Our target is a bacterial DUF5320 domain-containing protein: MGRFEATLDQQQIQHGYSLLKLMEHLDHEMAVLNQQRLQEGLEEQERSRLTRVKRSHLRKIQDCIAELENSGFNQWLLERRLT

We start from this nanobody, numbered sequentially rather than by an antibody scheme: EVQLVESGGRLVRTGGSLRLSCAASGYTGSIDIVGWFRQAPGKEREVVAAILSRLSVPWYADSVKGRFTISRDNAKNTVYLQMNSLKPEDTAVYYCARQSGLLGRRFTASNIDYWGQGTQVTVSS

Predicted structure:
């Protein structure tokens, strides 16, 4: 098996791109959450809520990263773009 | 607007090492391809190394495999090219390049969204 010609089927490719798109969406939401947490006068209960949401987003991002790597999508993508 | 600034190019002796930096400012999308191209005198600009910036997945041209390492510091939005075992044929202007988004475009000079100004690397015998 040549790594430069690693084969993913169409469903695997589409899934990989959907994970990348989800990560980009979550990064944008993280930027918004970070700004909200910087607001003065923020109640401790609301700060805790925002922290929990942020942690949930971080877990989802880590799951996406692991799935992309374990599926071989990352290497497939780079080889398609660079060879 | 994304701006890329390279640094670190200088004169080194054959067998030496050098680290190039590419600092990004402005929006830096989470899934971008960032890489290094080089252009030697009289030659076409060629890709040397690339990385999926958020995912830290590297790629290298055959001519530099085992000698060069690309890496990223997420906190600084900076990509590095560590160059070891340098040879005279590595002499070139090195350019940082970024291709934004999730598009399926090849990572070639004609498809690059953002370029740095270039930094000169000269390897003497």
């Amino acid at each position: 098996m040549g790594r430069f010609e690693a084969t993913l089927d169409q469903q695997q490719i589409q899934h990989g791109y959907s994970l990348l798109k989800l990560m980009e969406h979550l990064d944008h939401e993280m930027a918004v959450l970070n700004q909200q947490r910087l607001q003065e006068g923020l109640e401790e209960q609301e700060r805790s809520r925002l922290t929990r949401v942020k942690r949930s987003h971080l877990r989802k991002i880590q799951d996406c990263i692991a799935e992309l790597e374990n599926s071989g999508f990352n290497q497939w993508l780079l080889e398609r773009r660079l060879t | 607007e994304v701006q890329l600034v390279e640094s670190g190019g200088r004169l080194v002796r054959t067998g030496g090492s050098l680290r190039l930096s590419c600092a990004a400012s402005g929006y830096t999308g989470s899934i971008d391809i960032v890489g290094w191209f080089r252009q030697a005198p009289g030659k076409e600009r060629e890709v040397v190394a690339a990385i999926l910036s958020r995912l830290s997945v590297p790629w290298y041209a055959d001519s530099v495999k085992g000698r060069f390492t690309i890496s990223r510091d997420n906190a600084k939005n900076t990509v590095y090219l560590q160059m070891n075992s340098l040879k005279p044929e590595d002499t070139a202007v090195y350019y940082c390049a970024r291709q934004s988004g999730l598009l399926g475009r090849r990572f070639t000079a004609s498809n690059i969204d953002y370029w740095g100004q270039g930094t000169q690397v000269t390897v003497s015998s």

The site is mostly helical. The binder's CDR1 loop meets target L20, M23 and D27, CDR2 covers target L68, L78 and L82, and CDR3 hydrogen-bonds to target R81 and T83. Every structure and every change in binding here comes from computation, not experiment. Each candidate is built on the best design so far, which we call the template.

## Candidate 1

We begin with I33E/W59Q/L103W. Binder I33 rests against target R81, W59 against target L82, and L103 only grazes target R81. The combination is predicted to make binding much weaker. No reliable bound arrangement emerges, so we have no new contacts to inspect. Making two hydrophobic contact residues polar may be the cost.

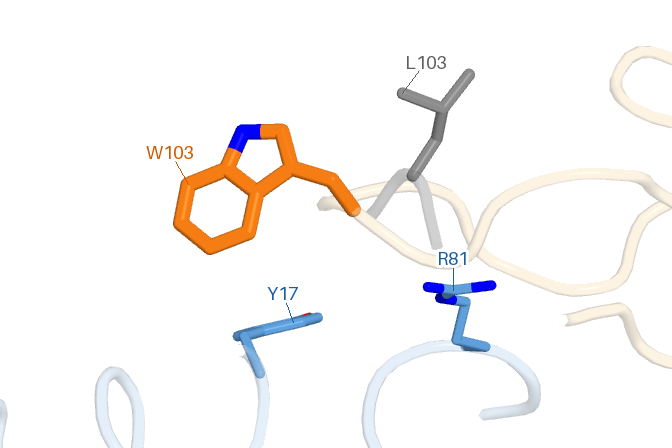
L103W laid onto the template's pose, with the old side chain in gray, the new in orange, and target Y17 and R81 in blue. Throughout, dashed lines are the polar contacts of just the one model drawn; the text goes by what most predictions agree on, which may be fewer bonds.

## Candidate 2

Next is I31Q/L55I/L103F. Binder I31 touches target L20 and M23, L55 touches target M23 and L68, and L103 lies at the rim. Model output indicates impaired binding. Q31 keeps only target L20, I55 merely brushes its neighbors, and F103 finds no steady partner. Looser hydrophobic packing around target M23 is a plausible cause.

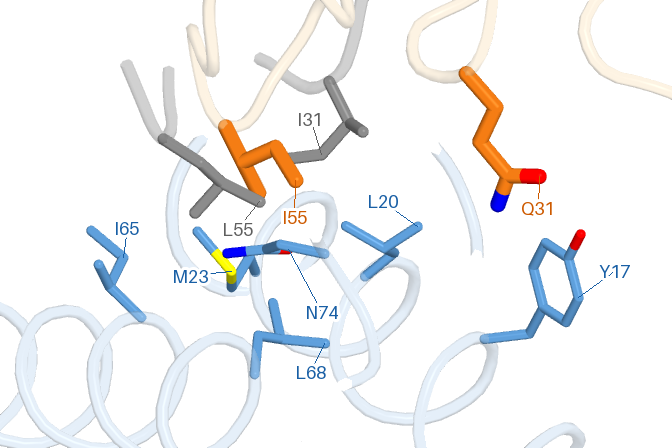
L55I and I31Q near target L20, M23 and L68.

## Candidate 3

Now take S30G/V57G/L103G. Binder S30 hydrogen-bonds to target D27, V57 leans on target N74 and L78, and L103 skims target R81. Predicted binding strength seems higher than for the template.

G30 holds target D27 through its backbone, while G57 and G103 make little contact. Binder V47 gains target L82, F107 gains packing against target R81, and L55 trades target M23 for N74. Glycine, being small and flexible, may let the loops settle better, though we cannot credit any one replacement. All three enter the template.

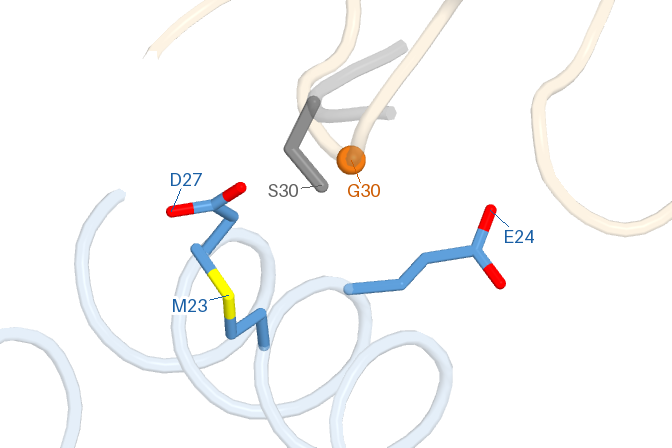
S30G beside target M23, E24 and D27.

## Candidate 4

G30S/G103R/G104P replaces the glycine bonded to target D27 and two CDR3 glycines lying lightly against target R81. In this variant, the modelled bond with the target is weaker than in the template. S30 now hydrogen-bonds to target E24. R103 gains a backbone bond to target R81, but binder S100 loses its own. Perhaps the loops need the freedom of glycine, which proline especially restricts.

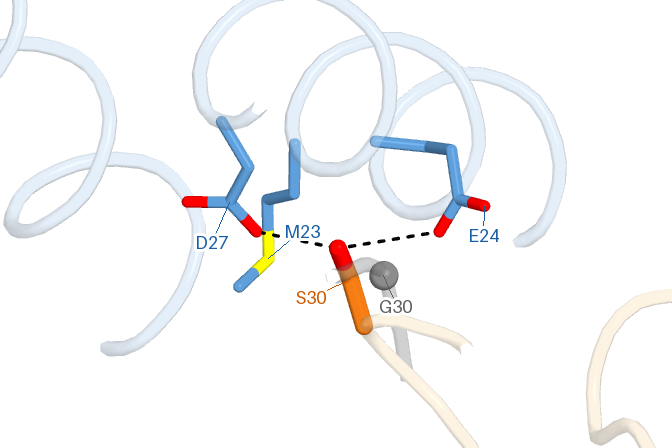
G30S beside target M23, E24 and D27.

## Candidate 5

Consider L55H/W59V/G104Y. Binder L55 sits against target I65, L68 and N74, W59 covers target L78, L82 and T83, and G104 grazes target Y17 and R81. The variant is expected to bind far worse. The model cannot place it with confidence, so contacts offer no explanation, although losing the broad tryptophan ring is one suspect.

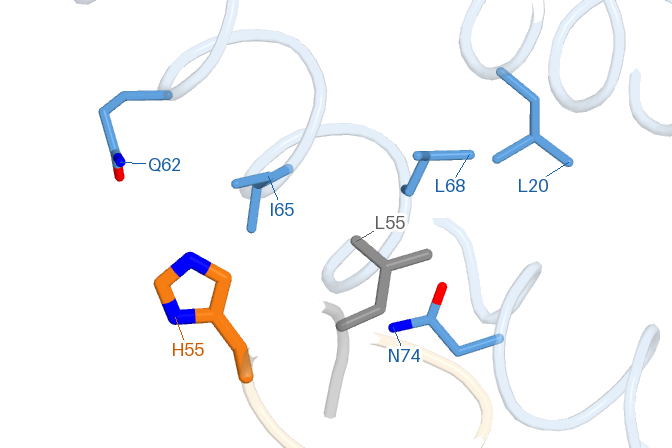
L55H laid onto the template's pose, near target I65, L68 and N74.

## Candidate 6

P58T changes a CDR2 proline that only brushes target L78. This replacement makes computed binding stronger. T58 just skims target Q75 and L78, so the contacts do not explain the gain. Removing proline's ring may relax the backbone between G57 and W59. We carry T58 forward.

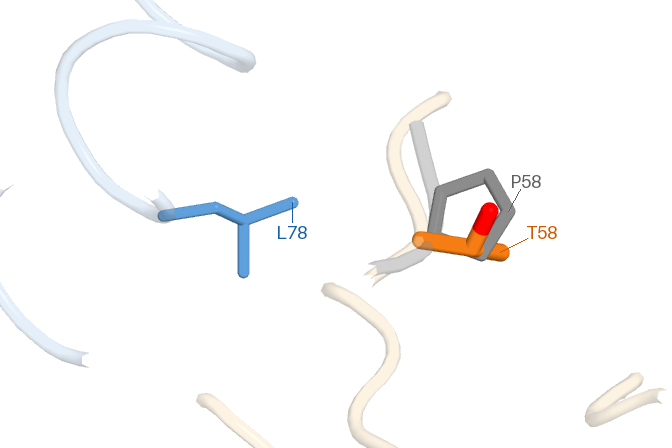
P58T next to target L78.

## Candidate 7

In L55N/T58I/G104M, we replace the leucine against target I65, L68 and N74, along with two residues that hardly reach the target. The model reports impaired binding. N55 hydrogen-bonds to target N74 but gives up I65 and L68, and I58 remains peripheral. M104 meets target Y17, and the G103 backbone bonds to target Y17 and R81. These additions may fail to repay lost packing or altered loop shape.

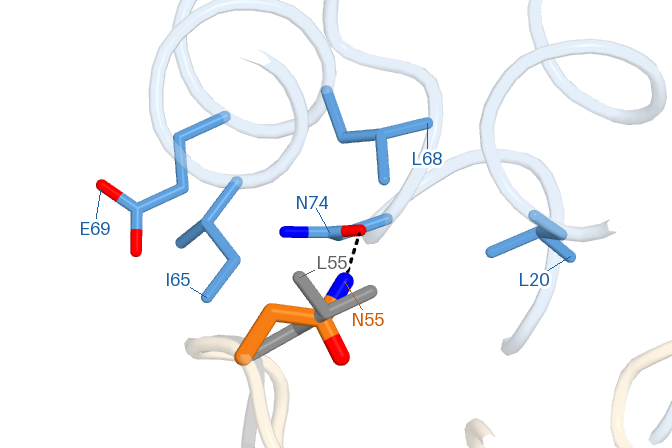
L55N among target I65, L68, E69 and N74.

## Candidate 8

G57V/Q99S/G104P alters two lightly engaged glycines and Q99, which hydrogen-bonds to target R81. Predicted binding strength seems far lower than for the template, and no dependable complex emerges. Serine may be too short to stand in for glutamine, while valine and proline could constrain their loops. We cannot separate these effects.

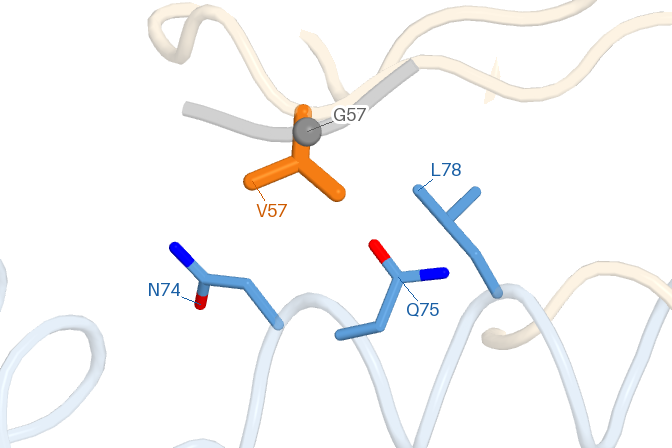
G57V laid onto the template's pose, near target N74, Q75 and L78.

## Candidate 9

L102K/G104D/F107W stays within CDR3. Binder L102 lies on target L20 and K21, G104 is at the rim, and F107 contacts target R81 and L82, with a backbone-to-backbone bond to R81. The computed association is weaker than in the template.

K102 and D104 form salt bridges with target E24 and R80, respectively, and W107 keeps the phenylalanine's contacts. But the leucine's packing is gone, binder V47 leaves target L82, and S100 loses target R81. Exposed salt bridges compete with water and may be poor compensation.

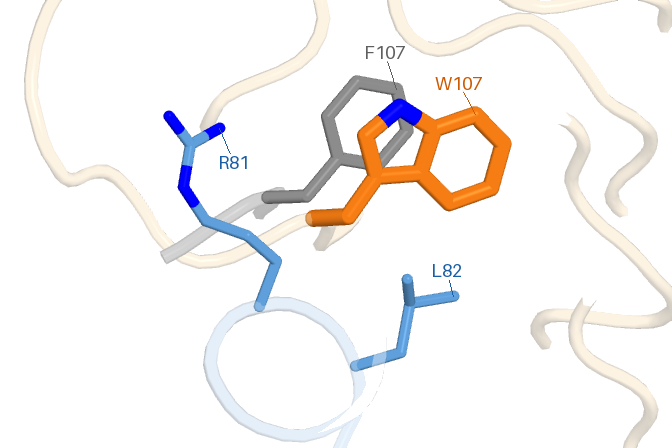
F107W with target R81 and L82.

## Candidate 10

Now we try L55F/G57V/R105L. Binder L55 occupies the patch around target L68, G57 grazes target L78, and R105 bonds to target R81 through its backbone. By the prediction, this variant probably binds far worse.

L105 keeps the backbone bond, and both F55 and V57 touch more of the target. Between them, however, binder S56 loses its hydrogen bonds to target E69 and N74. Bulkier neighbors may push that serine out of position.

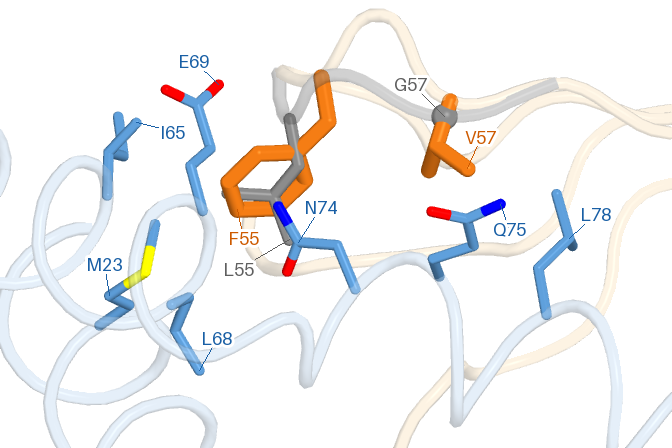
L55F and G57V along target M23, L68, E69, N74 and L78.

## Candidate 11

L52Y/G57Q/G104Q replaces a leucine resting on target N74 and L78, plus two glycines with only glancing contacts. Together they make predicted binding much weaker. Y52 hydrogen-bonds to the target backbone at N74 and L78, Q57 bonds to target N74, and Q104 has no stable partner. Meanwhile binder S56 loses target N74, and F107 stops packing against target R81. Again, crowding in CDR2 may displace existing interactions.

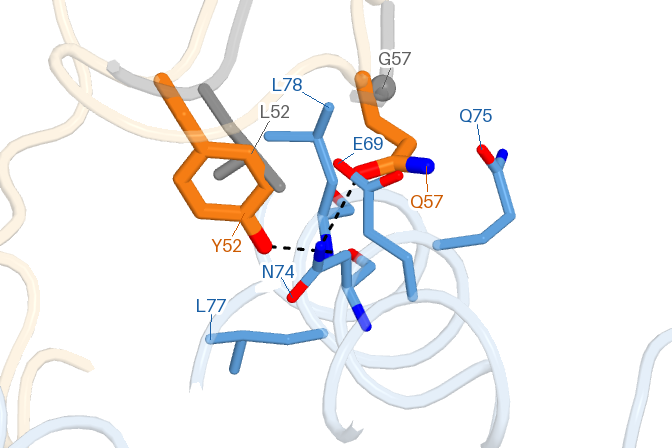
L52Y and G57Q near target N74, Q75 and L78.

## Candidate 12

L55S alone tests the leucine against target I65, L68 and N74. Model output shows essentially unaltered binding. S55 still touches target I65 and hydrogen-bonds to its backbone, as well as to target E69 and N74, though binder S56 gives up a bond to N74. Polar contacts apparently balance the lost packing. The template keeps L55.

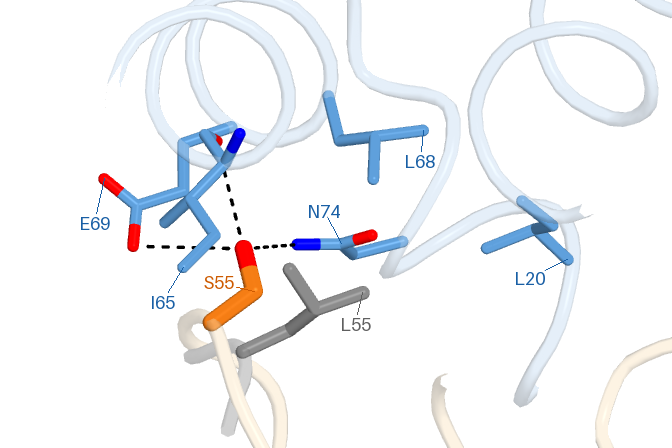
L55S among target I65, L68, E69 and N74.

## Candidate 13

T58Q revisits the threonine that skims target Q75 and L78. Computed binding strength seems about level with the template. Q58 only grazes target L78, consistent with a position where the side chain contributes little directly. T58 stays.

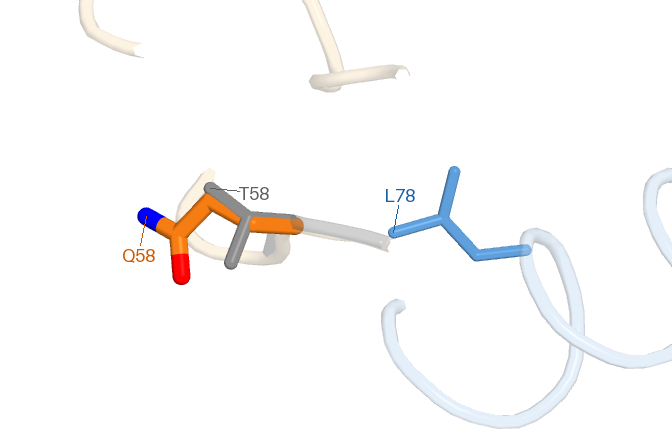
T58Q next to target L78.

## Candidate 14

Take L55F/Q99S/R106G. Binder L55 sits by target L68, and Q99 bonds to target R81. R106 rests on target T83 and bonds to the backbone of target R80 and T83, despite R80's like charge. The modelled interaction is far weaker than in the template.

F55 spreads onto target L20 and M23, while binder I31 loses M23. S99 has no steady contact, G106 loses the arginine's bonds, and S100 lets go of target R81. A loosened CDR3 grip is a likely contributor, though the phenylalanine may share the blame.

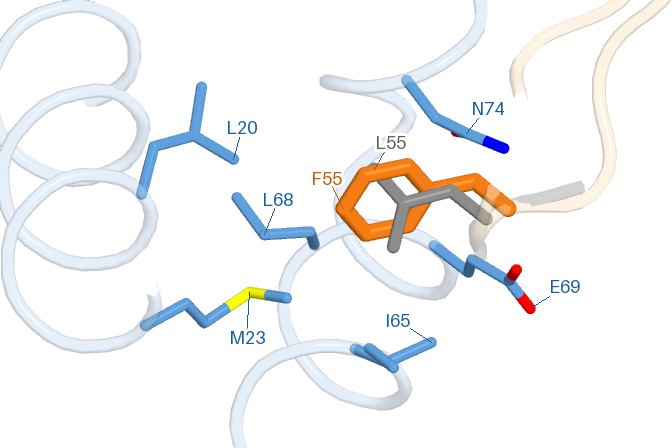
L55F near target L20, M23, I65 and L68.

## Candidate 15

W59Q changes only the tryptophan lying on target L82. This variant is expected to bind worse. Q59 still reaches target L82, but binder R106 no longer rests on target T83. A flexible polar side chain probably covers the leucine less well than a broad aromatic ring.

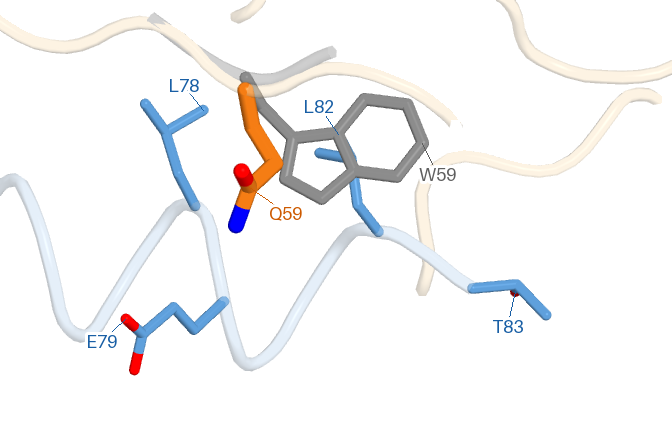
W59Q with target L78, E79, L82 and T83.

## Candidate 16

W59T puts a short, branched residue in place of that same tryptophan on target L82. It makes predicted binding much weaker. T59 touches target L78 and L82, but binder V47 loses L82 and R106 loses its packing on target T83. The larger penalty than with glutamine suggests that bulk here supports the neighboring contacts.

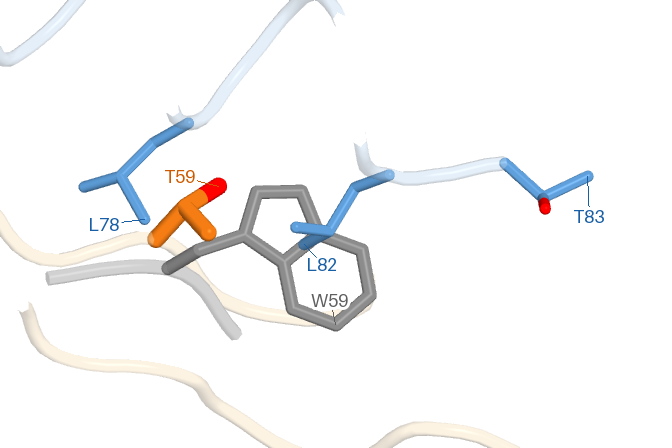
W59T with target L78, L82 and T83.

## What the target wants

The best design carries S30G/V57G/P58T/L103G and is predicted, with a confidently modelled interface, to bind far better than the start: EVQLVESGGRLVRTGGSLRLSCAASGYTGGIDIVGWFRQAPGKEREVVAAILSRLSGTWYADSVKGRFTISRDNAKNTVYLQMNSLKPEDTAVYYCARQSGLGGRRFTASNIDYWGQGTQVTVSS

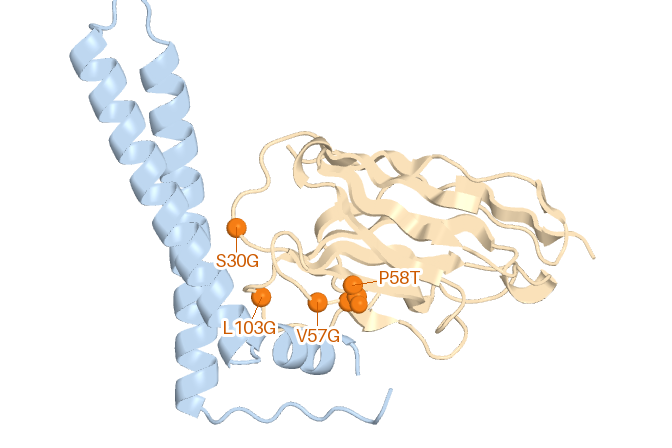
The final complex, with the target in pale blue, the binder in pale orange, and side chains that differ from the start as orange spheres.

The predictions favor hydrophobic cover for target L82, supplied by binder V47, A50, F107 and W59. The evidence is clearest for the large aromatic at 59, where both single replacements lose ground. Binder L52 covers target L78, while I31 and L102 cover the patch around target L20.

They also favor keeping the polar network. Target R81 is held by binder Q99 and the CDR3 backbone, and the target's tail by R106. Target D27 pairs with binder R54 and the G30 backbone, and target E69 and N74 with S56.

Around these anchors, the predictions favor glycine at binder positions 30, 57 and 103, tested as a group, and retaining it at 104. Position 58 does better with threonine than proline and also accepts glutamine, while 55 accepts leucine or serine. They argue against shrinking W59 and, on evidence from combined replacements, against crowding S56 or shortening Q99 and R106. On this target, added contacts tend not to pay when they displace established ones.